Researcher: A phenylalanine near the target's N-terminus, flanked by aspartates, is the most distinctive residue of this site. The target is a PemK family transcriptional regulator from the Parcubacteria group.

Target sequence: MSFDFDNMYCGAIHRGDIILFFEDGKTQECPAVVVQDDALNQGLPTVICAKIEPYQKGDDVFVNEVLLPKEETGLGKDSICMLHKLETIERVQIVAKKAELPEETIQRIYHAVDITLGRFRDRV

Starting minibinder, 75 residues: SEEAEYREAARLAEQRLARYLRENNVRSGREAGEYAEELAREYLRQYGLDDEVNIIRAMLALKGVWLDYRAELAQ

Modelled complex:
Amino acid sequence: MSFDFDNMYCGAIHRGDIILFFEDGKTQECPAVVVQDDALNQGLPTVICAKIEPYQKGDDVFVNEVLLPKEETGLGKDSICMLHKLETIERVQIVAKKAELPEETIQRIYHAVDITLGRFRDRV
Amino acid sequence: SEEAEYREAARLAEQRLARYLRENNVRSGREAGEYAEELAREYLRQYGLDDEVNIIRAMLALKGVWLDYRAELAQ
Repeated sequence: MSFDFDNMYCGAIHRGDIILFFEDGKTQECPAVVVQDDALNQGLPTVICAKIEPYQKGDDVFVNEVLLPKEETGLGKDSICMLHKLETIERVQIVAKKAELPEETIQRIYHAVDITLGRFRDRV
Repeated sequence: SEEAEYREAARLAEQRLARYLRENNVRSGREAGEYAEELAREYLRQYGLDDEVNIIRAMLALKGVWLDYRAELAQ
């Protein structure tokens, strides 16, 4: 990935931020939520995020997904965050920050991560 | 200290980038970013601080130089 200052977000990145990033070799912006802890956001050249897709009225929202109202994300439409689609991206792929999710939404996201990873079976 | 060495390397890279942008009438964030990367790697290497985390830290700061330059052009 080359450094292109026209397509690089240079502000801080925190857990629960809504970001746009470019996938390798693509020019389409992809929305995602940062799920990586802030200590790692400061210390790694990479960021773990969960992909977001538009919500269509009437779609099911599965237990491993979180509905994100457009008012929380700044994305113009209600969206679904899919915790089975976690990606590790390079910090330099981030082109914009759109919003900061409220803590209660972040906790719903981590609950969906637990479901995705089967962590309820590991409680002992 | 390593932090003092980092700040000196970044300061030098920032000064060189600012000069380059003006002298060459740079209009492309790609050109600015590519040259900024060369500067960051060169100056940080002189202190043995050219690991990827420090390079990214410097690149975030160097974009500030680019944004300041772009703001001057808009005046």

Modeller: Every structure and binding outcome here is computed, and none is measured. All mutations are in the binder, and each variant is built on and compared with the best design so far.

Researcher: Assume valine in place of Ile56, in helix 3. The starting design has no reliable pose to read contacts from. Is binding predicted to drop?

Modeller: No, it's predicted to rise, so valine is kept. It rests against the target's Pro45, Arg91 and Val92. Both side chains are branched and nonpolar, and the contacts don't explain the difference.

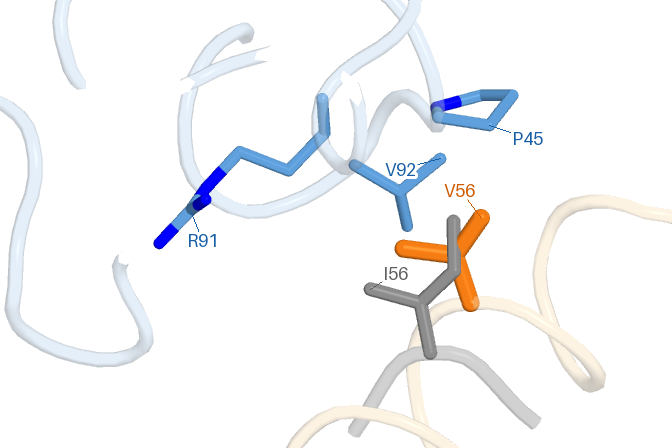
Valine in place of Ile56 with target Pro45, Arg91 and Val92, the old side chain gray, the new orange and target residues blue. These views use one predicted model apiece and draw its polar contacts as dashes; the text goes by what most predictions agree on, which may be fewer bonds.

Researcher: Leu17, in helix 1, grazes the target's Phe5. Is glutamine in place of Leu17 positive, negative or null for predicted affinity?

Modeller: Negative, most likely, so leucine stays. The variant has no dependable placement. A polar amide may disturb the binder's own nonpolar packing.

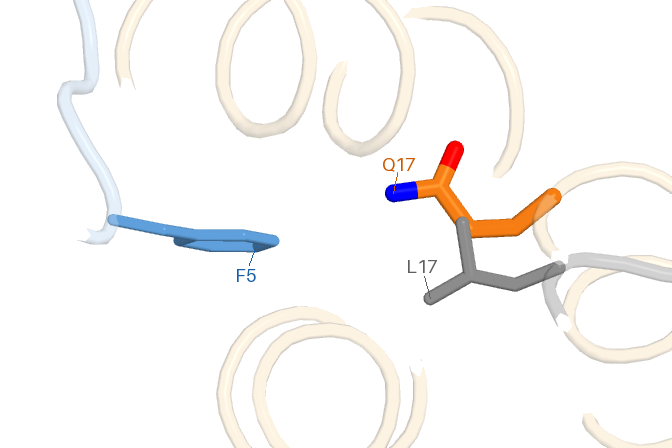
Glutamine in place of Leu17, with target Phe5.

Researcher: Lys63, in helix 3, lies against target Phe5, Met8 and Cys10, hydrogen-bonding to the backbone of the first two. Would isoleucine in place of Lys63 be a step backward?

Modeller: Yes, predicted binding worsens, and lysine stays. The pose becomes uncertain, perhaps because isoleucine lacks lysine's reach and hydrogen-bonding tip.

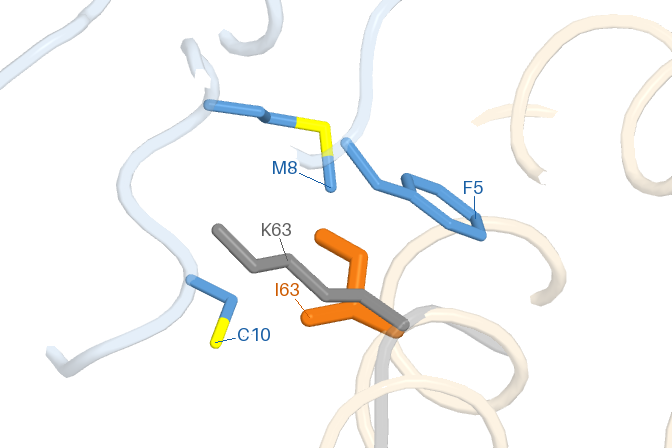
Isoleucine in place of Lys63, overlaid on the earlier pose, with target Phe5, Met8 and Cys10.

Researcher: Ala36, in helix 2, sits against the target's Phe5. Assume lysine in place of Ala36. Is binding expected to drop?

Modeller: Yes, it's predicted to drop sharply, so alanine stays. No clear pose emerges. A long, charged side chain probably fits poorly beside that ring.

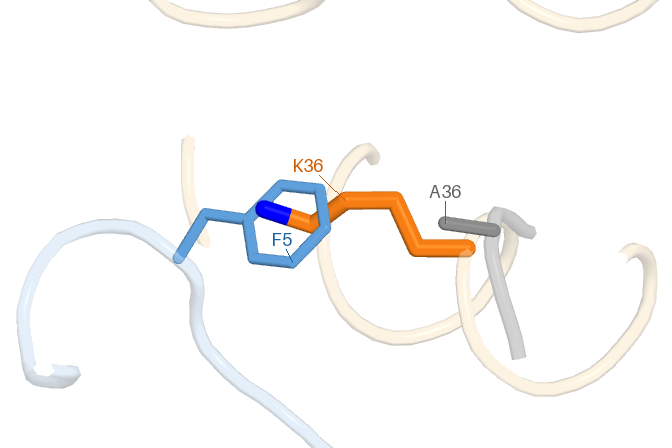
Lysine in place of Ala36, overlaid on the earlier pose, with target Phe5.

Researcher: Trp66, in helix 3, touches target Phe5 and hydrogen-bonds to target Asp6. How does lysine in place of Trp66 rate for affinity?

Modeller: Strongly negative, by prediction, so tryptophan stays. The binder cannot be placed reliably. Lysine could pair with aspartate, but presumably cannot replace the broad aromatic surface.

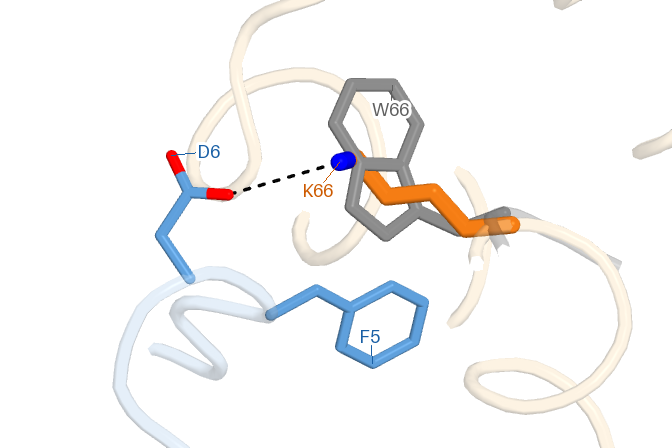
Lysine in place of Trp66, with target Phe5 and Asp6.

Researcher: Would valine in place of Lys63, which meets target Phe5, Met8 and Cys10, be a step backward?

Modeller: Yes, modelled binding worsens, and lysine remains. Again there is no trustworthy pose. Together with isoleucine, this suggests that a short nonpolar side chain is insufficient here.

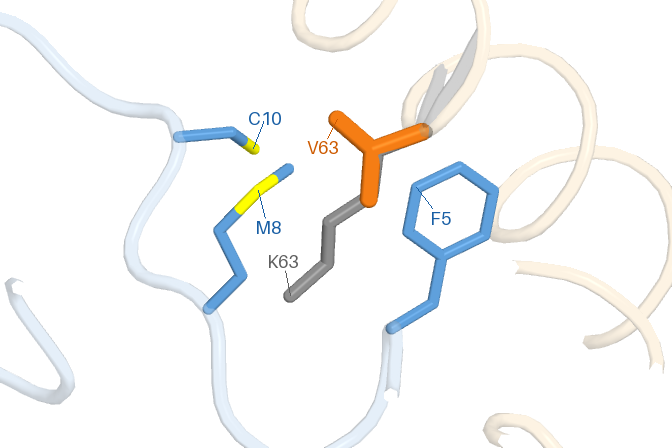
Valine in place of Lys63, overlaid on the earlier pose, with target Phe5, Met8 and Cys10.

Researcher: Assume glutamate in place of Gln15 and methionine in place of Leu67. Gln15, in helix 1, has no consistent target contact, while Leu67, in helix 3, brushes target Cys10. Is binding predicted to drop?

Modeller: No, it's predicted to rise, and both carry forward. Glu15 still has no steady contact, while Met67 settles against the target's cysteine. Flexible methionine may fit that surface better, but neither mutation can be credited alone.

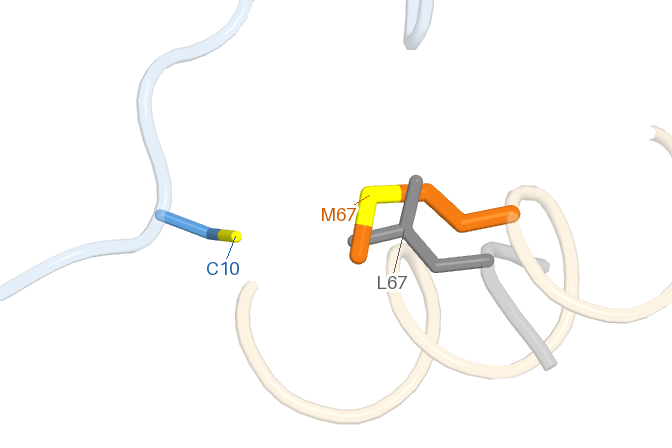
Methionine in place of Leu67, with target Cys10.

Researcher: Ile55, in helix 3, makes no lasting target contact. Rate phenylalanine in place of Ile55 as positive, negative or null for predicted affinity.

Modeller: Positive, most likely, and it is kept. Phe55 reaches the target's Phe3, so the larger ring plausibly adds aromatic packing.

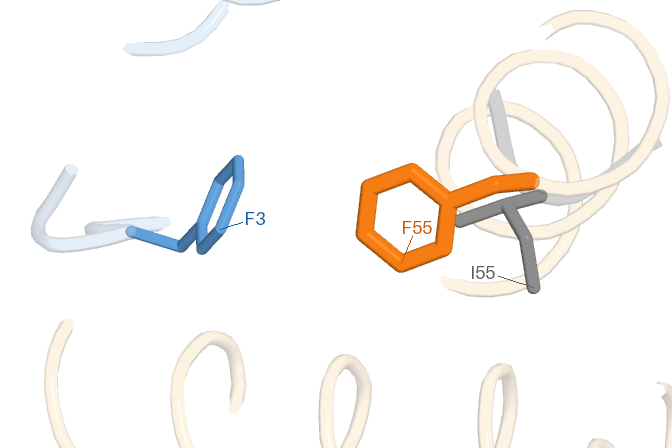
Phenylalanine in place of Ile55, with target Phe3.

Researcher: Gly33, in helix 2, only skims target Phe3 and Phe5. Would serine in place of Gly33 be a step backward?

Modeller: Yes, predicted binding worsens, so this variant is set aside. Serine hydrogen-bonds to the backbone of target Phe3 and contacts target Phe3, Asp4 and Phe5. The binder's Ala32 also meets that last ring. These gains don't explain the result.

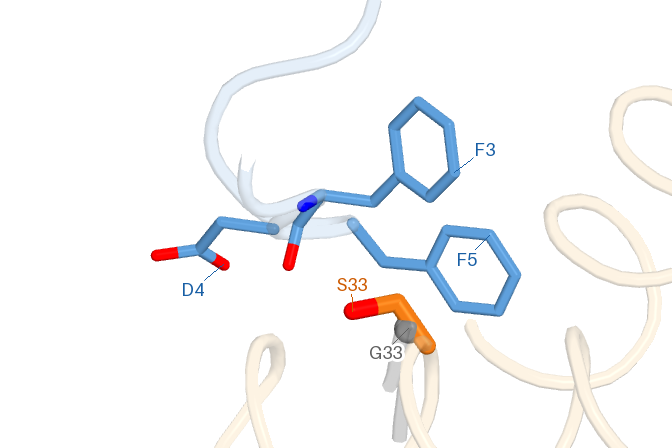
Serine in place of Gly33, with target Phe3, Asp4 and Phe5.

Researcher: Arg70, in helix 3, lightly touches target Asp6. Assume methionine in place of Arg70. Is binding expected to fall?

Modeller: No, it's expected to rise, and methionine is kept. It has no steady target contact, but the pose shifts. Binder Glu52, Val53 and Val56 gain target Thr27, Gly25 and Phe22, respectively. Binder Glu34 loses a hydrogen bond to target Ser2, and binder Glu37 and Glu52 leave target Phe3 and Pro45. The benefit may come indirectly from this repositioning.

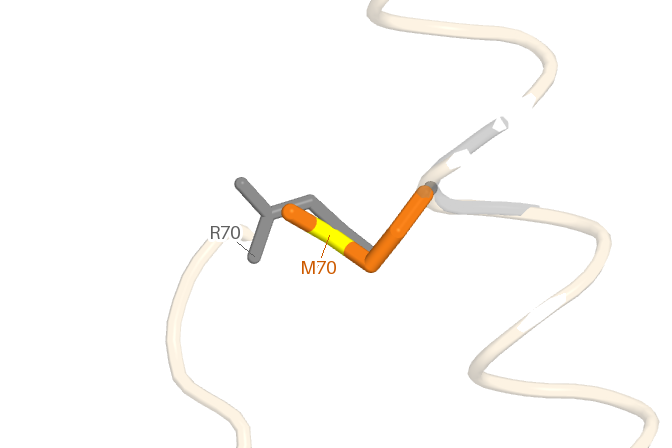
Methionine in place of Arg70, with the old binder overlaid on the new pose and no target residue close enough to draw.

Researcher: In this pose, Gly33 still just grazes target Phe3 and Phe5. How does serine in place of Gly33 rate here?

Modeller: Positive for predicted affinity, and it carries forward. Serine hydrogen-bonds to the backbone of both target phenylalanines and rests against target Asp4 and Phe5, although binder Gly29 and Arg30 lose backbone hydrogen bonds to target Phe5 and Asp4. The shifted pose may position the hydroxyl better, which would explain why the same mutation fares differently.

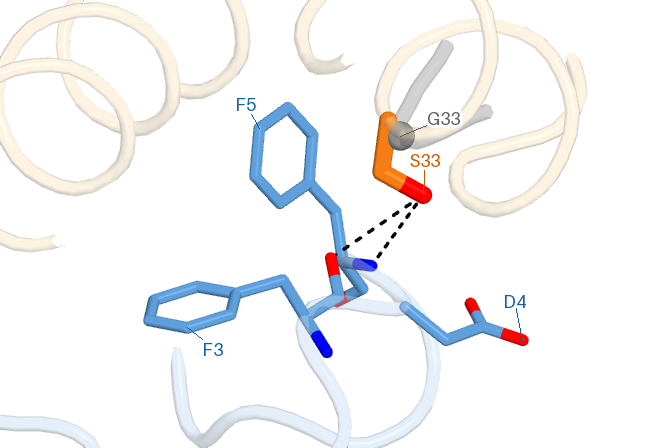
Serine in place of Gly33, with target Phe3, Asp4 and Phe5.

Researcher: Met67 now lies against target Cys10 and Arg91. Would arginine in place of Met67 be a step backward?

Modeller: Yes, predicted binding worsens greatly, so methionine stays. Arginine scarcely reaches the cysteine, and binder Lys63 loses its backbone bond to target Val92, though it also moves away from the like charge of target Arg91. Lost packing and repulsion between the arginines are plausible causes.

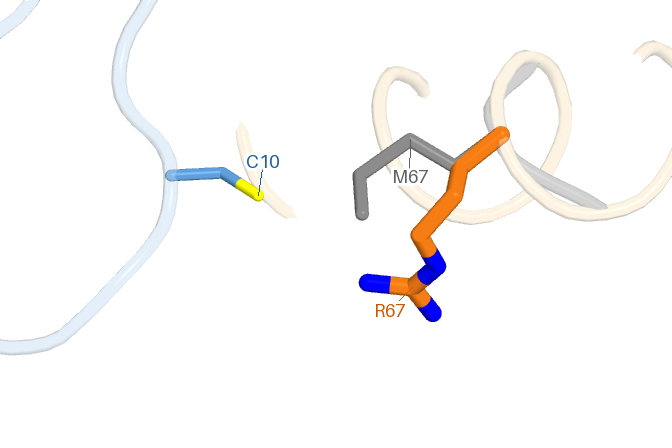
Arginine in place of Met67, with target Cys10 and the old binder overlaid on the new pose.

Researcher: Assume proline in place of Gly29 and threonine in place of Leu60. The backbone of Gly29, in helix 2, hydrogen-bonds to target Asp6, while Leu60, in helix 3, contacts target Phe22, Val92 and Gln93. Is binding predicted to drop?

Modeller: Yes, it's predicted to drop steeply, and neither is kept. Pro29 touches target Phe5 and Asp6 without the hydrogen bond, while Thr60 only brushes target Phe22 and Val92. Binder Lys63 gains contacts, but binder Arg30 and Ser33 lose some. Proline lacks a backbone NH, and threonine offers less nonpolar surface, so either could be responsible.

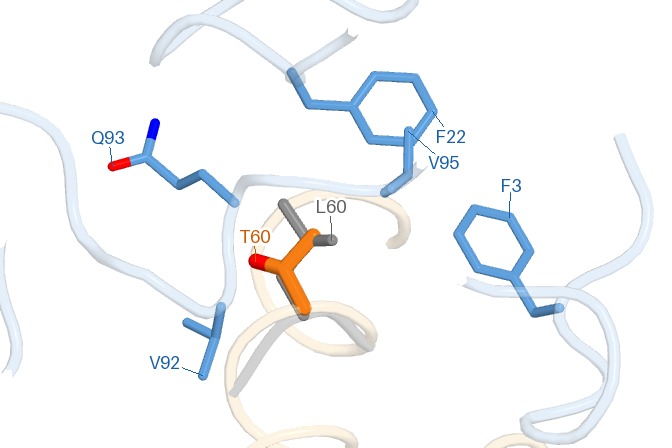
Threonine in place of Leu60, with target Phe3, Phe22, Val92, Gln93 and Val95.

Researcher: Met59, in helix 3, nestles against target Phe3 and Phe5. Is tyrosine in place of Met59 positive, negative or null for predicted affinity?

Modeller: Negative, most likely, so methionine stays. Tyrosine contacts target Met1, Phe5 and Met8 and hydrogen-bonds to the backbone of target Phe3. Binder Lys63 gains target Val92, but binder Ser33, Val56 and Leu60 each lose an interaction. The rigid ring may displace its neighbours.

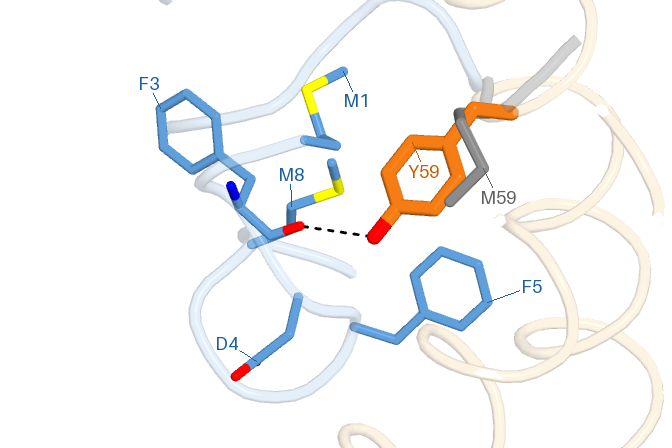
Tyrosine in place of Met59, with target Met1, Phe3, Asp4, Phe5 and Met8.

Researcher: Would glutamate in place of Gly29, whose backbone bonds to target Asp6, be a step backward?

Modeller: Yes, modelled binding is far worse, and glycine stays. No reliable pose remains. Glutamate may repel the aspartate, or there may be little room for any side chain, which would also fit the proline variant.

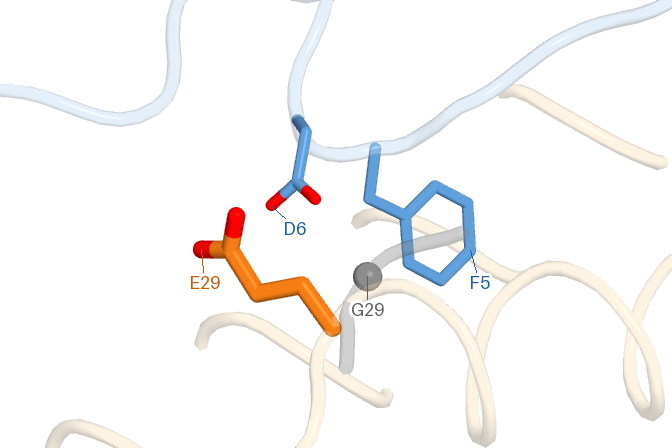
Glutamate in place of Gly29, with target Phe5 and Asp6.

Researcher: Val56 now contacts target Met1, Phe3, Phe22 and Thr27. Assume isoleucine in place of Val56, restoring the original residue. Is binding predicted to drop?

Modeller: No, it's predicted to stay about level, and valine remains. Isoleucine touches the same residues. Valine's early advantage apparently depends on the surrounding design.

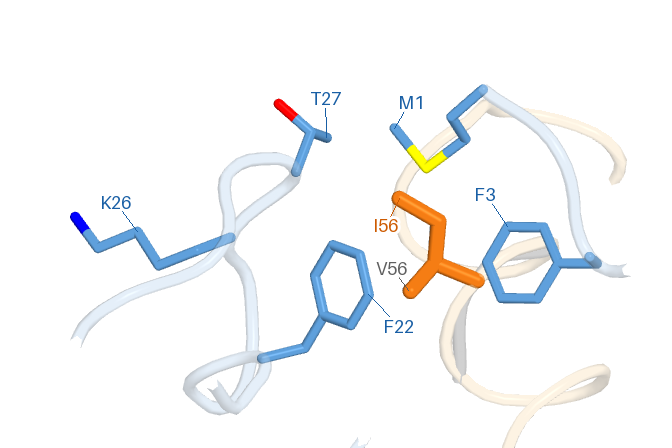
Isoleucine in place of Val56, with target Met1, Phe3, Phe22, Lys26 and Thr27.

Researcher: In the best design so far, Met70 rests against target Cys10. How does phenylalanine in place of Met70 rate for affinity?

Modeller: Strongly negative, by prediction, so methionine stays. The ring finds no steady target contact. Binder Gly29 and Arg30 lose their backbone bonds to target Asp6, which now bonds to binder Ser33 and sits near binder Glu34 and Glu37. That clustering of negative charges may add to the cost.

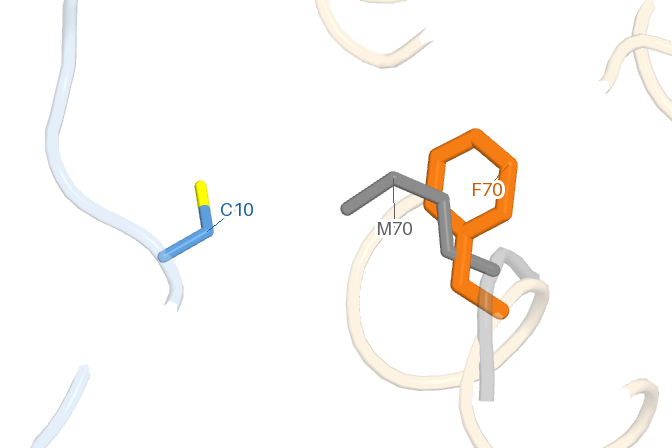
Phenylalanine in place of Met70, with target Cys10.

Researcher: Which design is best overall?

Modeller: The one carrying Glu15, Ser33, Phe55, Val56, Met67 and Met70. It is predicted to bind far better than the start, with a confidently modelled interface.

Final sequence: SEEAEYREAARLAEERLARYLRENNVRSGREASEYAEELAREYLRQYGLDDEVNFVRAMLALKGVWMDYMAELAQ

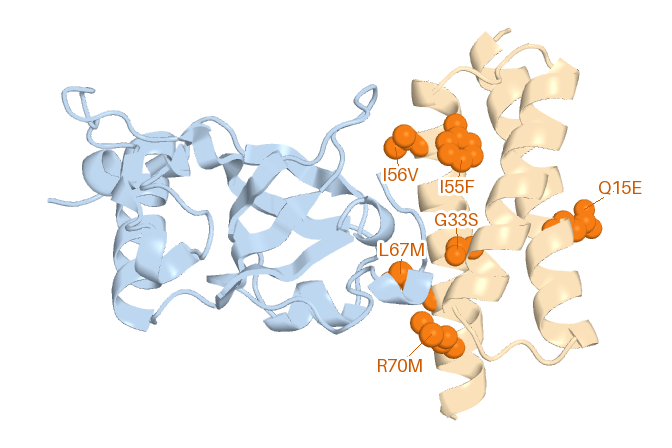
The whole final complex, target pale blue and binder pale orange, with side chains that differ from the start as orange spheres.

Researcher: What does this target want from a binder?

Modeller: The predictions favor surrounding the target's Phe5 with small residues from helix 2, namely Ala32, Ser33 and Ala36, and larger ones from helix 3, namely Met59, Lys63 and Trp66. They also favor nonpolar packing nearby: binder Phe55 on target Phe3, valine or isoleucine at binder position 56 on target Phe3 and Phe22, binder Leu60 on target Phe22 and Val92, and flexible methionines at binder positions 67 and 70 on target Cys10.

In the favored pose, binder Ser33 hydrogen-bonds to the backbone of target Phe3 and Phe5, binder Lys63 to that of target Val92 and Ile94, and the backbone of binder Gly29 and Arg30 to target Asp6.

On the binder, the predictions argue against glutamate at 29, lysine at 36 or 66, arginine at 67, glutamine at 17, short branched residues at 63, and rigid rings at 59 or 70. They favor judging each new contact within the whole pose, since a gain at one position can come with losses at its neighbours.